User: The target is UPF0125 protein KSP9073_03328 from Gammaproteobacteria, or possibly one domain of it.

Target sequence: MQREAEGITCEVAWATPASQYLEVITVPSGTTVLGALEASGLCSKVNELCSVPMETLTLGIFGEHVKSPSDQVVRQGERIEVYRPLQVDPKQARRARARRKV

Starting minibinder: SEARLQRIYELAEEIGEAESEEERKRIEEEILELVPPKYREELRRRLNRALEQAKKEFPWGETVQYIANTIFTFVVAMAAQ

All structures and binding effects here are computed estimates, untested by experiment.

The first trial makes the binder replacements E13D, E62Q, Y66F and T70V. The starting design has no reliable pose, so its contacts are unknown. Do they disrupt association with the target?

Advisor: No, predicted association is greatly promoted, and this becomes the running best. D13 meets target P17 and forms a salt bridge with R84. Q62 lies against target L86 and Q87, F66 against G63, H65, Y83 and L86, and V70 against G63. Shedding hydroxyls at binder positions 66 and 70 may ease burial, though no replacement is isolated.

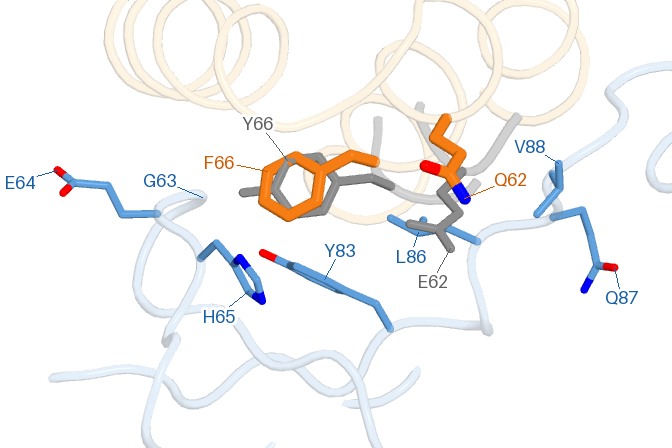
Y66F and E62Q near target G63, Y83, L86 and Q87, with old side chains gray, new ones orange and target residues blue. Throughout, dashed lines are the polar contacts of just the one model drawn; the description keeps to bonds found in a majority of the models.

User: Binder R46 touches target F62 and sits near positive R79, Q65 touches L86 and Q87, F66 has those new contacts, and F72 covers target A15, T16 and P17. Which direction does binding move with R46M, Q65E, F66A and F72Y?

Advisor: Sharply downward in the prediction. E65 pairs with target R94, and Y72 hydrogen-bonds to target R84 and R94, but A66 only grazes target L86. Losing the well-surrounded ring plausibly outweighs the polar gains.

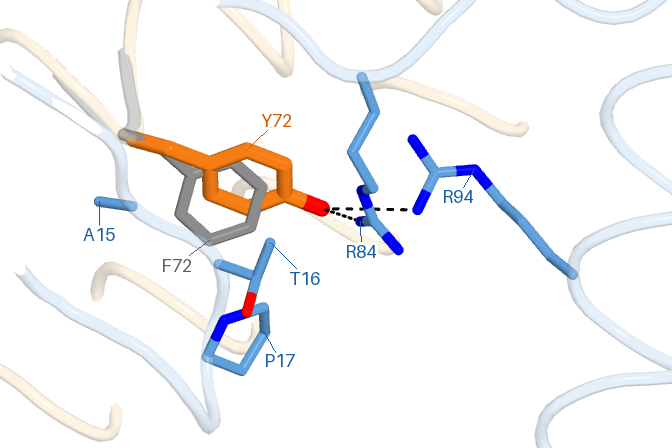
F72Y beside target A15, T16, P17, R84 and R94.

User: Binder R49 forms a salt bridge with target E64, and T73 rests against target A13, E81 and Y83. What is the net effect of R49N and T73F?

Advisor: A net loss in predicted binding. F73 reaches further, to target W14, A15 and V82, but N49 loses its partner and binder D13 lets go of target P17 and R84. The extra bulk apparently cannot repay the lost salt bridges.

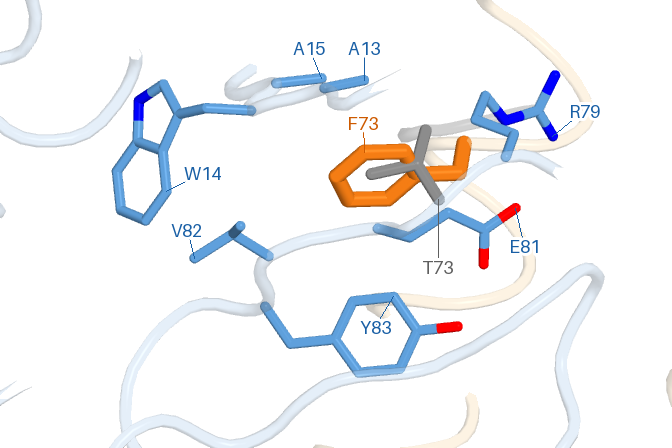
T73F among target A13, W14, A15, E81, V82 and Y83.

User: Binder E17 has no steady contact, while F58 leans on target L86. Do E17Q and F58I disrupt association?

Advisor: Yes, modelled association weakens. Q17 remains unengaged, I58 scarcely reaches target L86, and binder E57 loses its hydrogen bond to target H65. The aromatic ring may help seat this loop and the adjoining helix.

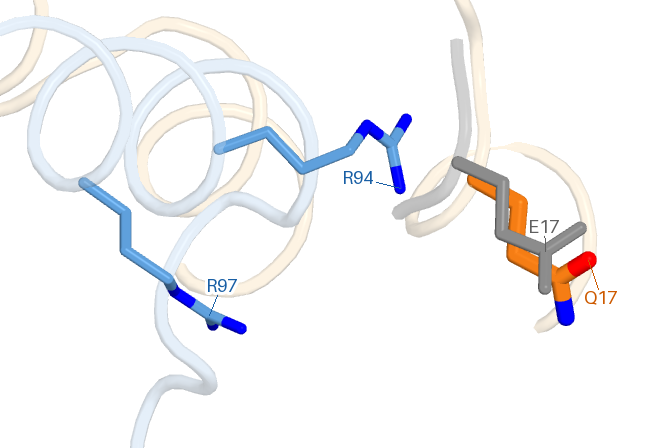
E17Q with target R94 and R97.

User: Binder A50 sits against target G63, and F72 against target A15, T16 and P17. Which way does binding move with A50N and F72M?

Advisor: Upward, by prediction, and both join the running best. N50 hydrogen-bonds to the backbone of target F62 and G63, while M72 keeps the ring's partners. Binder Q6 gains a bond to the target P17 backbone, and binder E57 and F58 settle against target H65. A small amide probably suits the exposed backbone, though methionine's flexibility could also contribute.

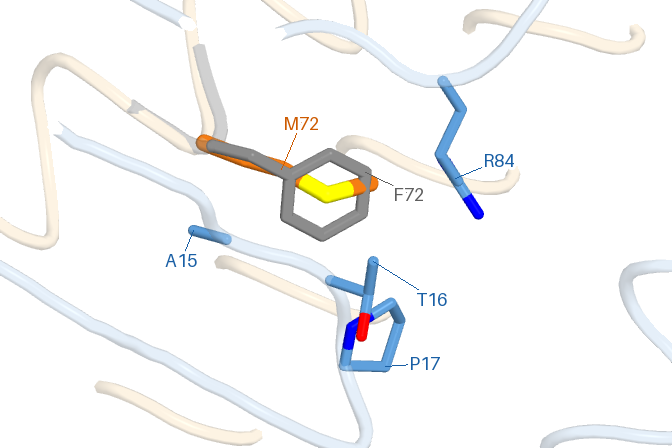
F72M beside target A15, T16, P17 and R84.

User: Binder Y9 touches target P17 and Q20, D13 now pairs with target R84 and R100, R49 pairs with target E64, and A77 touches target R79. What is the net effect of Y9V, D13E, R49Y and A77E?

Advisor: A large predicted loss. E13 keeps the salt bridges, but V9 misses target Q20 and Y49 touches target E64 without charge pairing. E77 pairs with target R79 while approaching negative E81. Lost attraction and added repulsion may both matter.

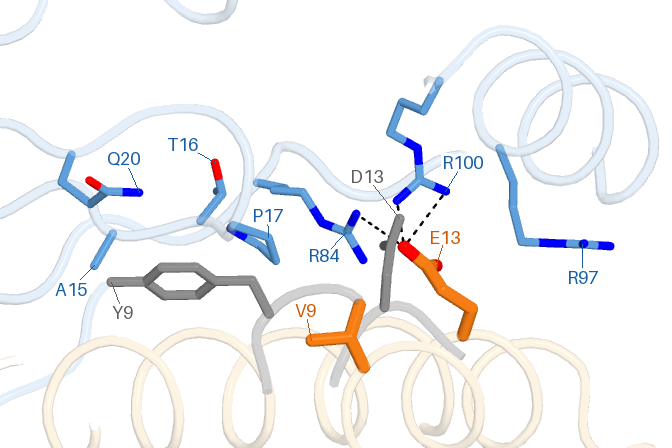
D13E and Y9V near target P17, Q20, R84, R97 and R100.

User: Binder N50 and M72 sit as described. N69 touches target Y83 and bonds to the R84 backbone, and V76 touches target A15 and Q20. Do N50A, N69Q, M72Q and V76A disrupt association?

Advisor: No, predicted association is about the same, and the running best stays. A50 gives up its backbone bonds and A76 loses target A15. However, Q69 keeps its backbone bond, and both new glutamines add hydrogen bonds to target R84. Gains and losses may cancel.

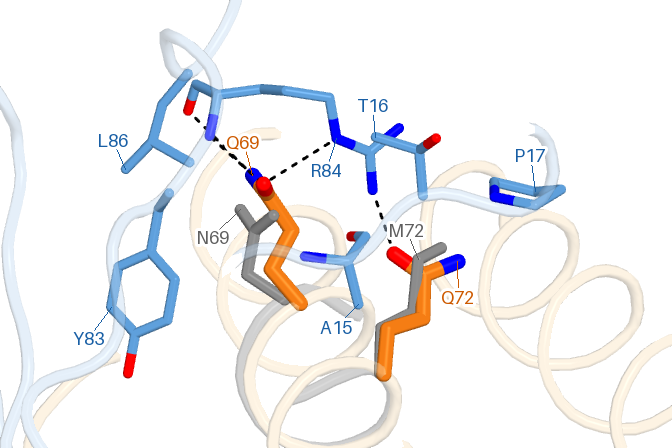
M72Q and N69Q near target A15, P17, Y83 and R84.

User: Binder E19 grazes target R94, N50 bonds to target F62 and G63, F58 touches target H65 and L86, and V70 touches target G63. Where does binding go with E19A, N50R, F58M and V70L?

Advisor: Steeply downward in the model. A19 is unengaged and M58 only skims target L86. R50 and L70 still meet target G63, but the backbone bonds from position 50 vanish. Longer side chains may fit poorly against this glycine.

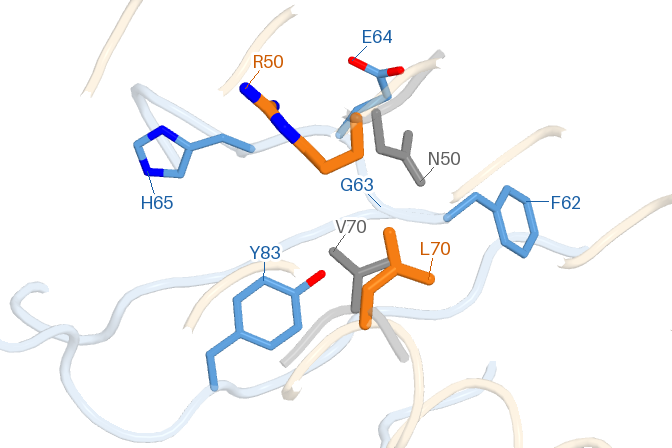
N50R and V70L around target F62, G63, E64 and H65.

User: Binder N69 bonds to the target R84 backbone, and A77 touches target R79. What is the net effect of N69M and A77Y?

Advisor: A loss in computed binding. Y77 gains no new partner. M69 lies against target Y83 and R84 without the hydrogen bond, possibly leaving a backbone polar group unsatisfied.

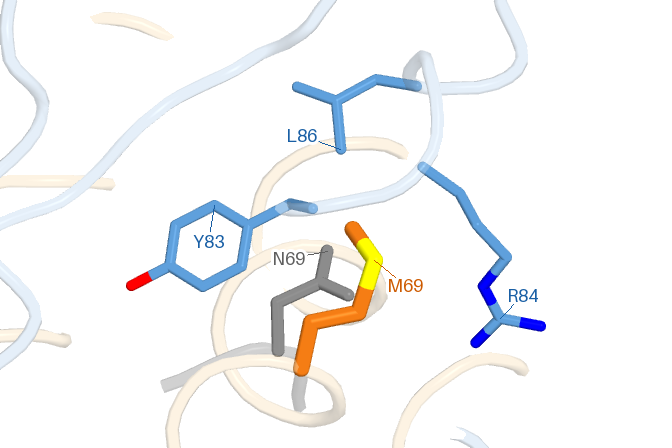
N69M beside target Y83, R84 and L86.

User: Binder N69 also touches target Y83, and V70 rests on target G63. Do N69L and V70T disrupt association?

Advisor: Yes, severely, according to the prediction. L69 keeps target Y83 but loses the R84 backbone bond, while T70 adds a hydrogen bond to target Y83. That seems a poor trade, perhaps because burying a hydroxyl carries its own cost.

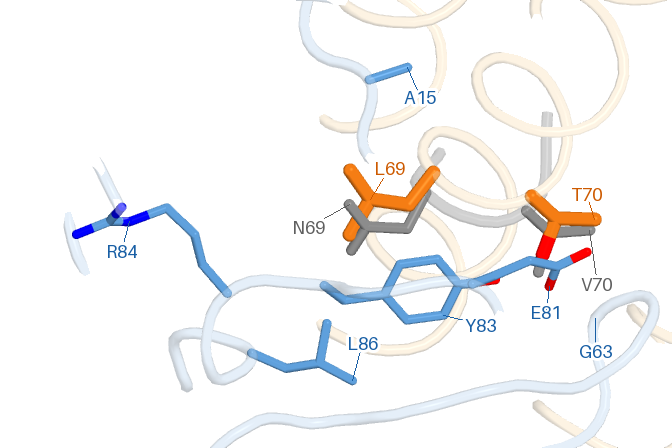
N69L and V70T near target G63, Y83 and R84.

User: Binder D13 pairs with target R84 and R100, and M72 covers target A15, T16 and P17. Which direction does binding move with D13L and M72E?

Advisor: Far downward, as modelled. L13 has no lasting contact, E72 leaves target A15 and pairs with R84, and the binder shifts position. An acid at 72 apparently cannot stand in for one at 13, which also reaches target R100.

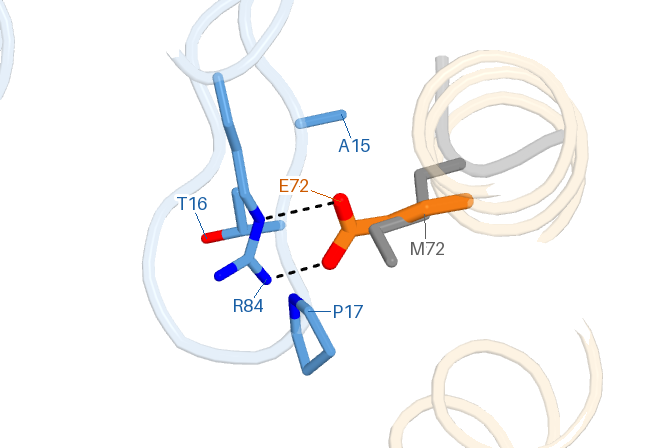
M72E beside target A15, T16, P17 and R84.

User: Binder E14 grazes target R97, and E57 bonds to target H65. F66 nestles among target T58, G63, H65, Y83 and L86, and T73 among target A13, W14, E81 and Y83. What is the net effect of E14P, E57D, F66L and T73E?

Advisor: A heavy predicted loss. P14 is unengaged, D57 switches to target K67, L66 retains only target Y83, and E73 bonds to the target A15 backbone. Reduced packing at 66 is a likely contributor, and proline may distort the binder's first helix.

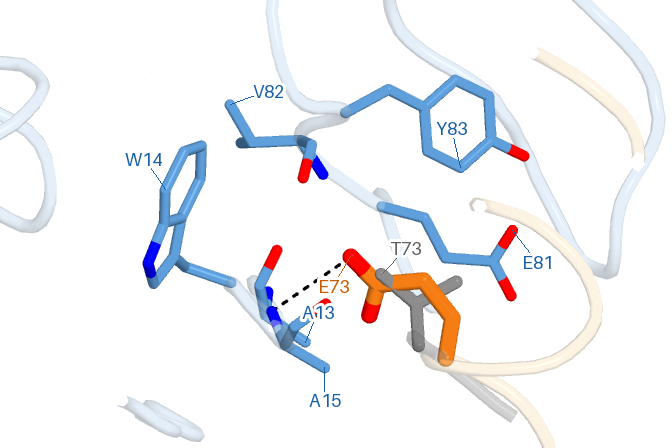
T73E among target A13, W14, A15, E81 and Y83.

User: Binder E19 brushes target R94, R46 touches target F62, E57 bonds to target H65, and T73 lies on the target's strands. Do E19R, R46A, E57G and T73M disrupt association?

Advisor: Yes, predicted association is strongly disrupted. M73 adds target A15, but R19, A46 and G57 hold no steady contacts. Trimming positions 46 and 57 probably loosens the third helix's grip, and glycine may destabilize that helix.

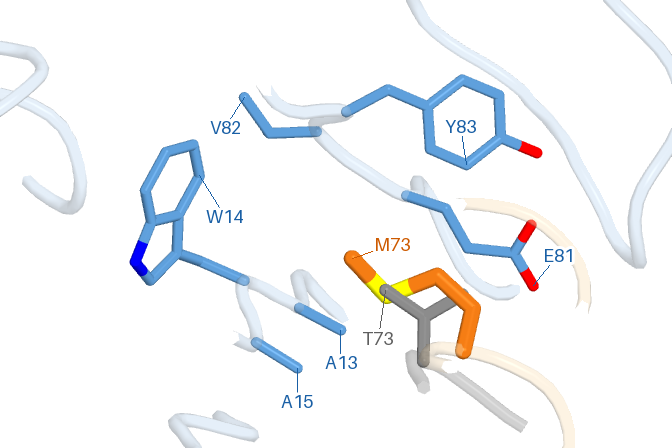
T73M among target A13, W14, A15, E81 and Y83.

User: Binder E57 bonds to target H65, and N69 to the target R84 backbone. Which way does binding move with E57H and N69R?

Advisor: Predicted binding falls a long way. H57 merely brushes target K67. R69 bonds to the backbone of target R84 and P85, but brings its positive charge close to R84. That repulsion, or the loss of target H65, may outweigh the added bonding.

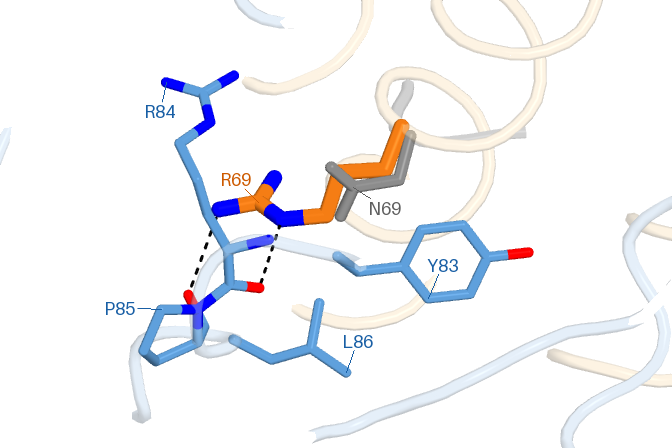
N69R beside target Y83, R84, P85 and L86.

User: Binder R46 touches target F62, N50 bonds to target F62 and G63, E57 bonds to target H65, and F74 grazes target R79. What is the net effect of R46H, N50F, E57S and F74M?

Advisor: A large loss in expected binding. H46 keeps target F62 and M74 reaches target G63 and E81, but F50 loses the backbone bonds, S57 disengages and the pose moves. A ring at 50 may be too bulky against target G63.

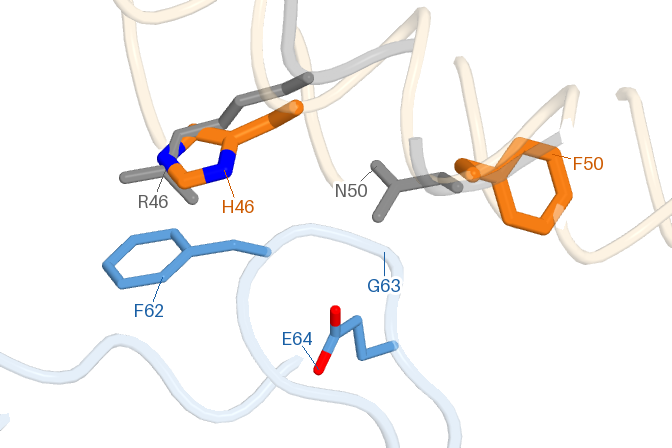
N50F and R46H near target F62, G63 and E64.

User: Binder Q6 bonds to the target P17 backbone, and E17 now touches target A93 and bonds to the R94 backbone. E57 holds target H65, and M72 covers target A15 through P17. Do Q6A, E17Q, E57R and M72F disrupt association?

Advisor: Yes, greatly, in the model. R57 still bonds to target H65 and F72 keeps methionine's partners. However, A6 and Q17 disengage, and binder D13 loses its salt bridge to target R84, suggesting a loosened first helix.

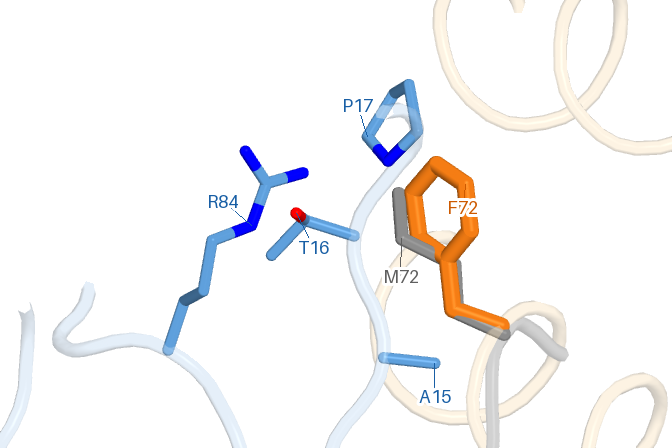
M72F beside target A15, T16, P17 and R84.

User: Binder E17 holds target A93 and R94, R49 pairs with target E64, and E57 and F58 both meet target H65. Which direction does binding move with E17G, R49Q, E57H and F58H?

Advisor: Sharply downward, the prediction says. G17 hardly reaches target R94, H58 only skims target L86, and Q49 and H57 lack stable partners. Several weakened contacts around the interface probably add up.

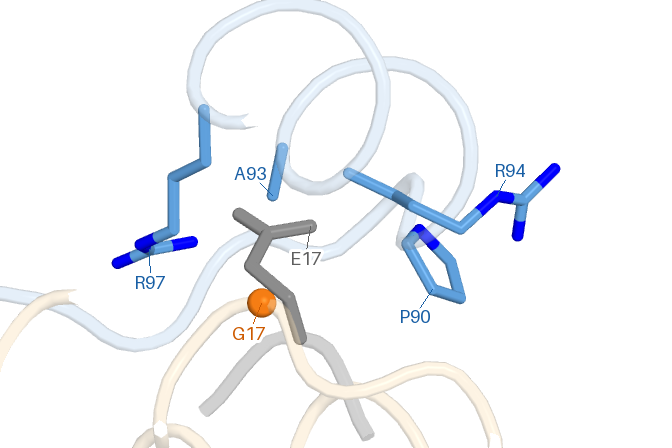
E17G near target P90, A93, R94 and R97.

User: Which design is best overall, and what does this target want?

Advisor: The fifth trial's design, carrying E13D, A50N, E62Q, Y66F, T70V and F72M. It has a confidently modelled interface and is predicted to bind far better than the start.

Final sequence: SEARLQRIYELADEIGEAESEEERKRIEEEILELVPPKYREELRRRLNRNLEQAKKEFPWGQTVQFIANVIMTFVVAMAAQ

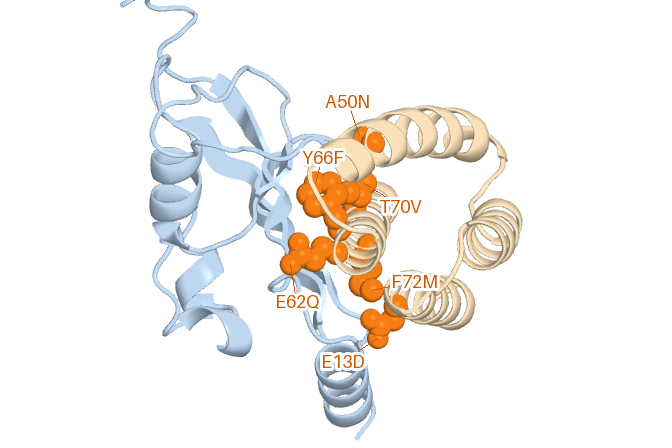
The final complex, with the target pale blue, the binder pale orange and side chains that differ from the start as orange spheres.

Replacements always come in groups here, so individual preferences are inferences. On the binder's fourth helix, the predictions favor phenylalanine at 66 against target H65, Y83 and L86, and compact, nonpolar valine at 70 against target G63. They favor a neutral amide at 69 for the target R84 backbone, flexible methionine at 72 over target A15 through P17, with glutamine possibly tolerated, and small threonine at 73.

Around that core, they favor an acid at binder position 13 for target R84 and R100, with binder Q6, Y9 and E17 securing the first helix. Binder R49 complements target E64, a small residue such as asparagine at 50 fits target G63, and binder E57 and F58 hold target H65.

The predictions disfavor shrinking binder F66, placing hydrophobic or positive side chains at 69, adding bulk at 50 or 73, and giving up the salt bridges at 13 and 49, even when new contacts appear elsewhere.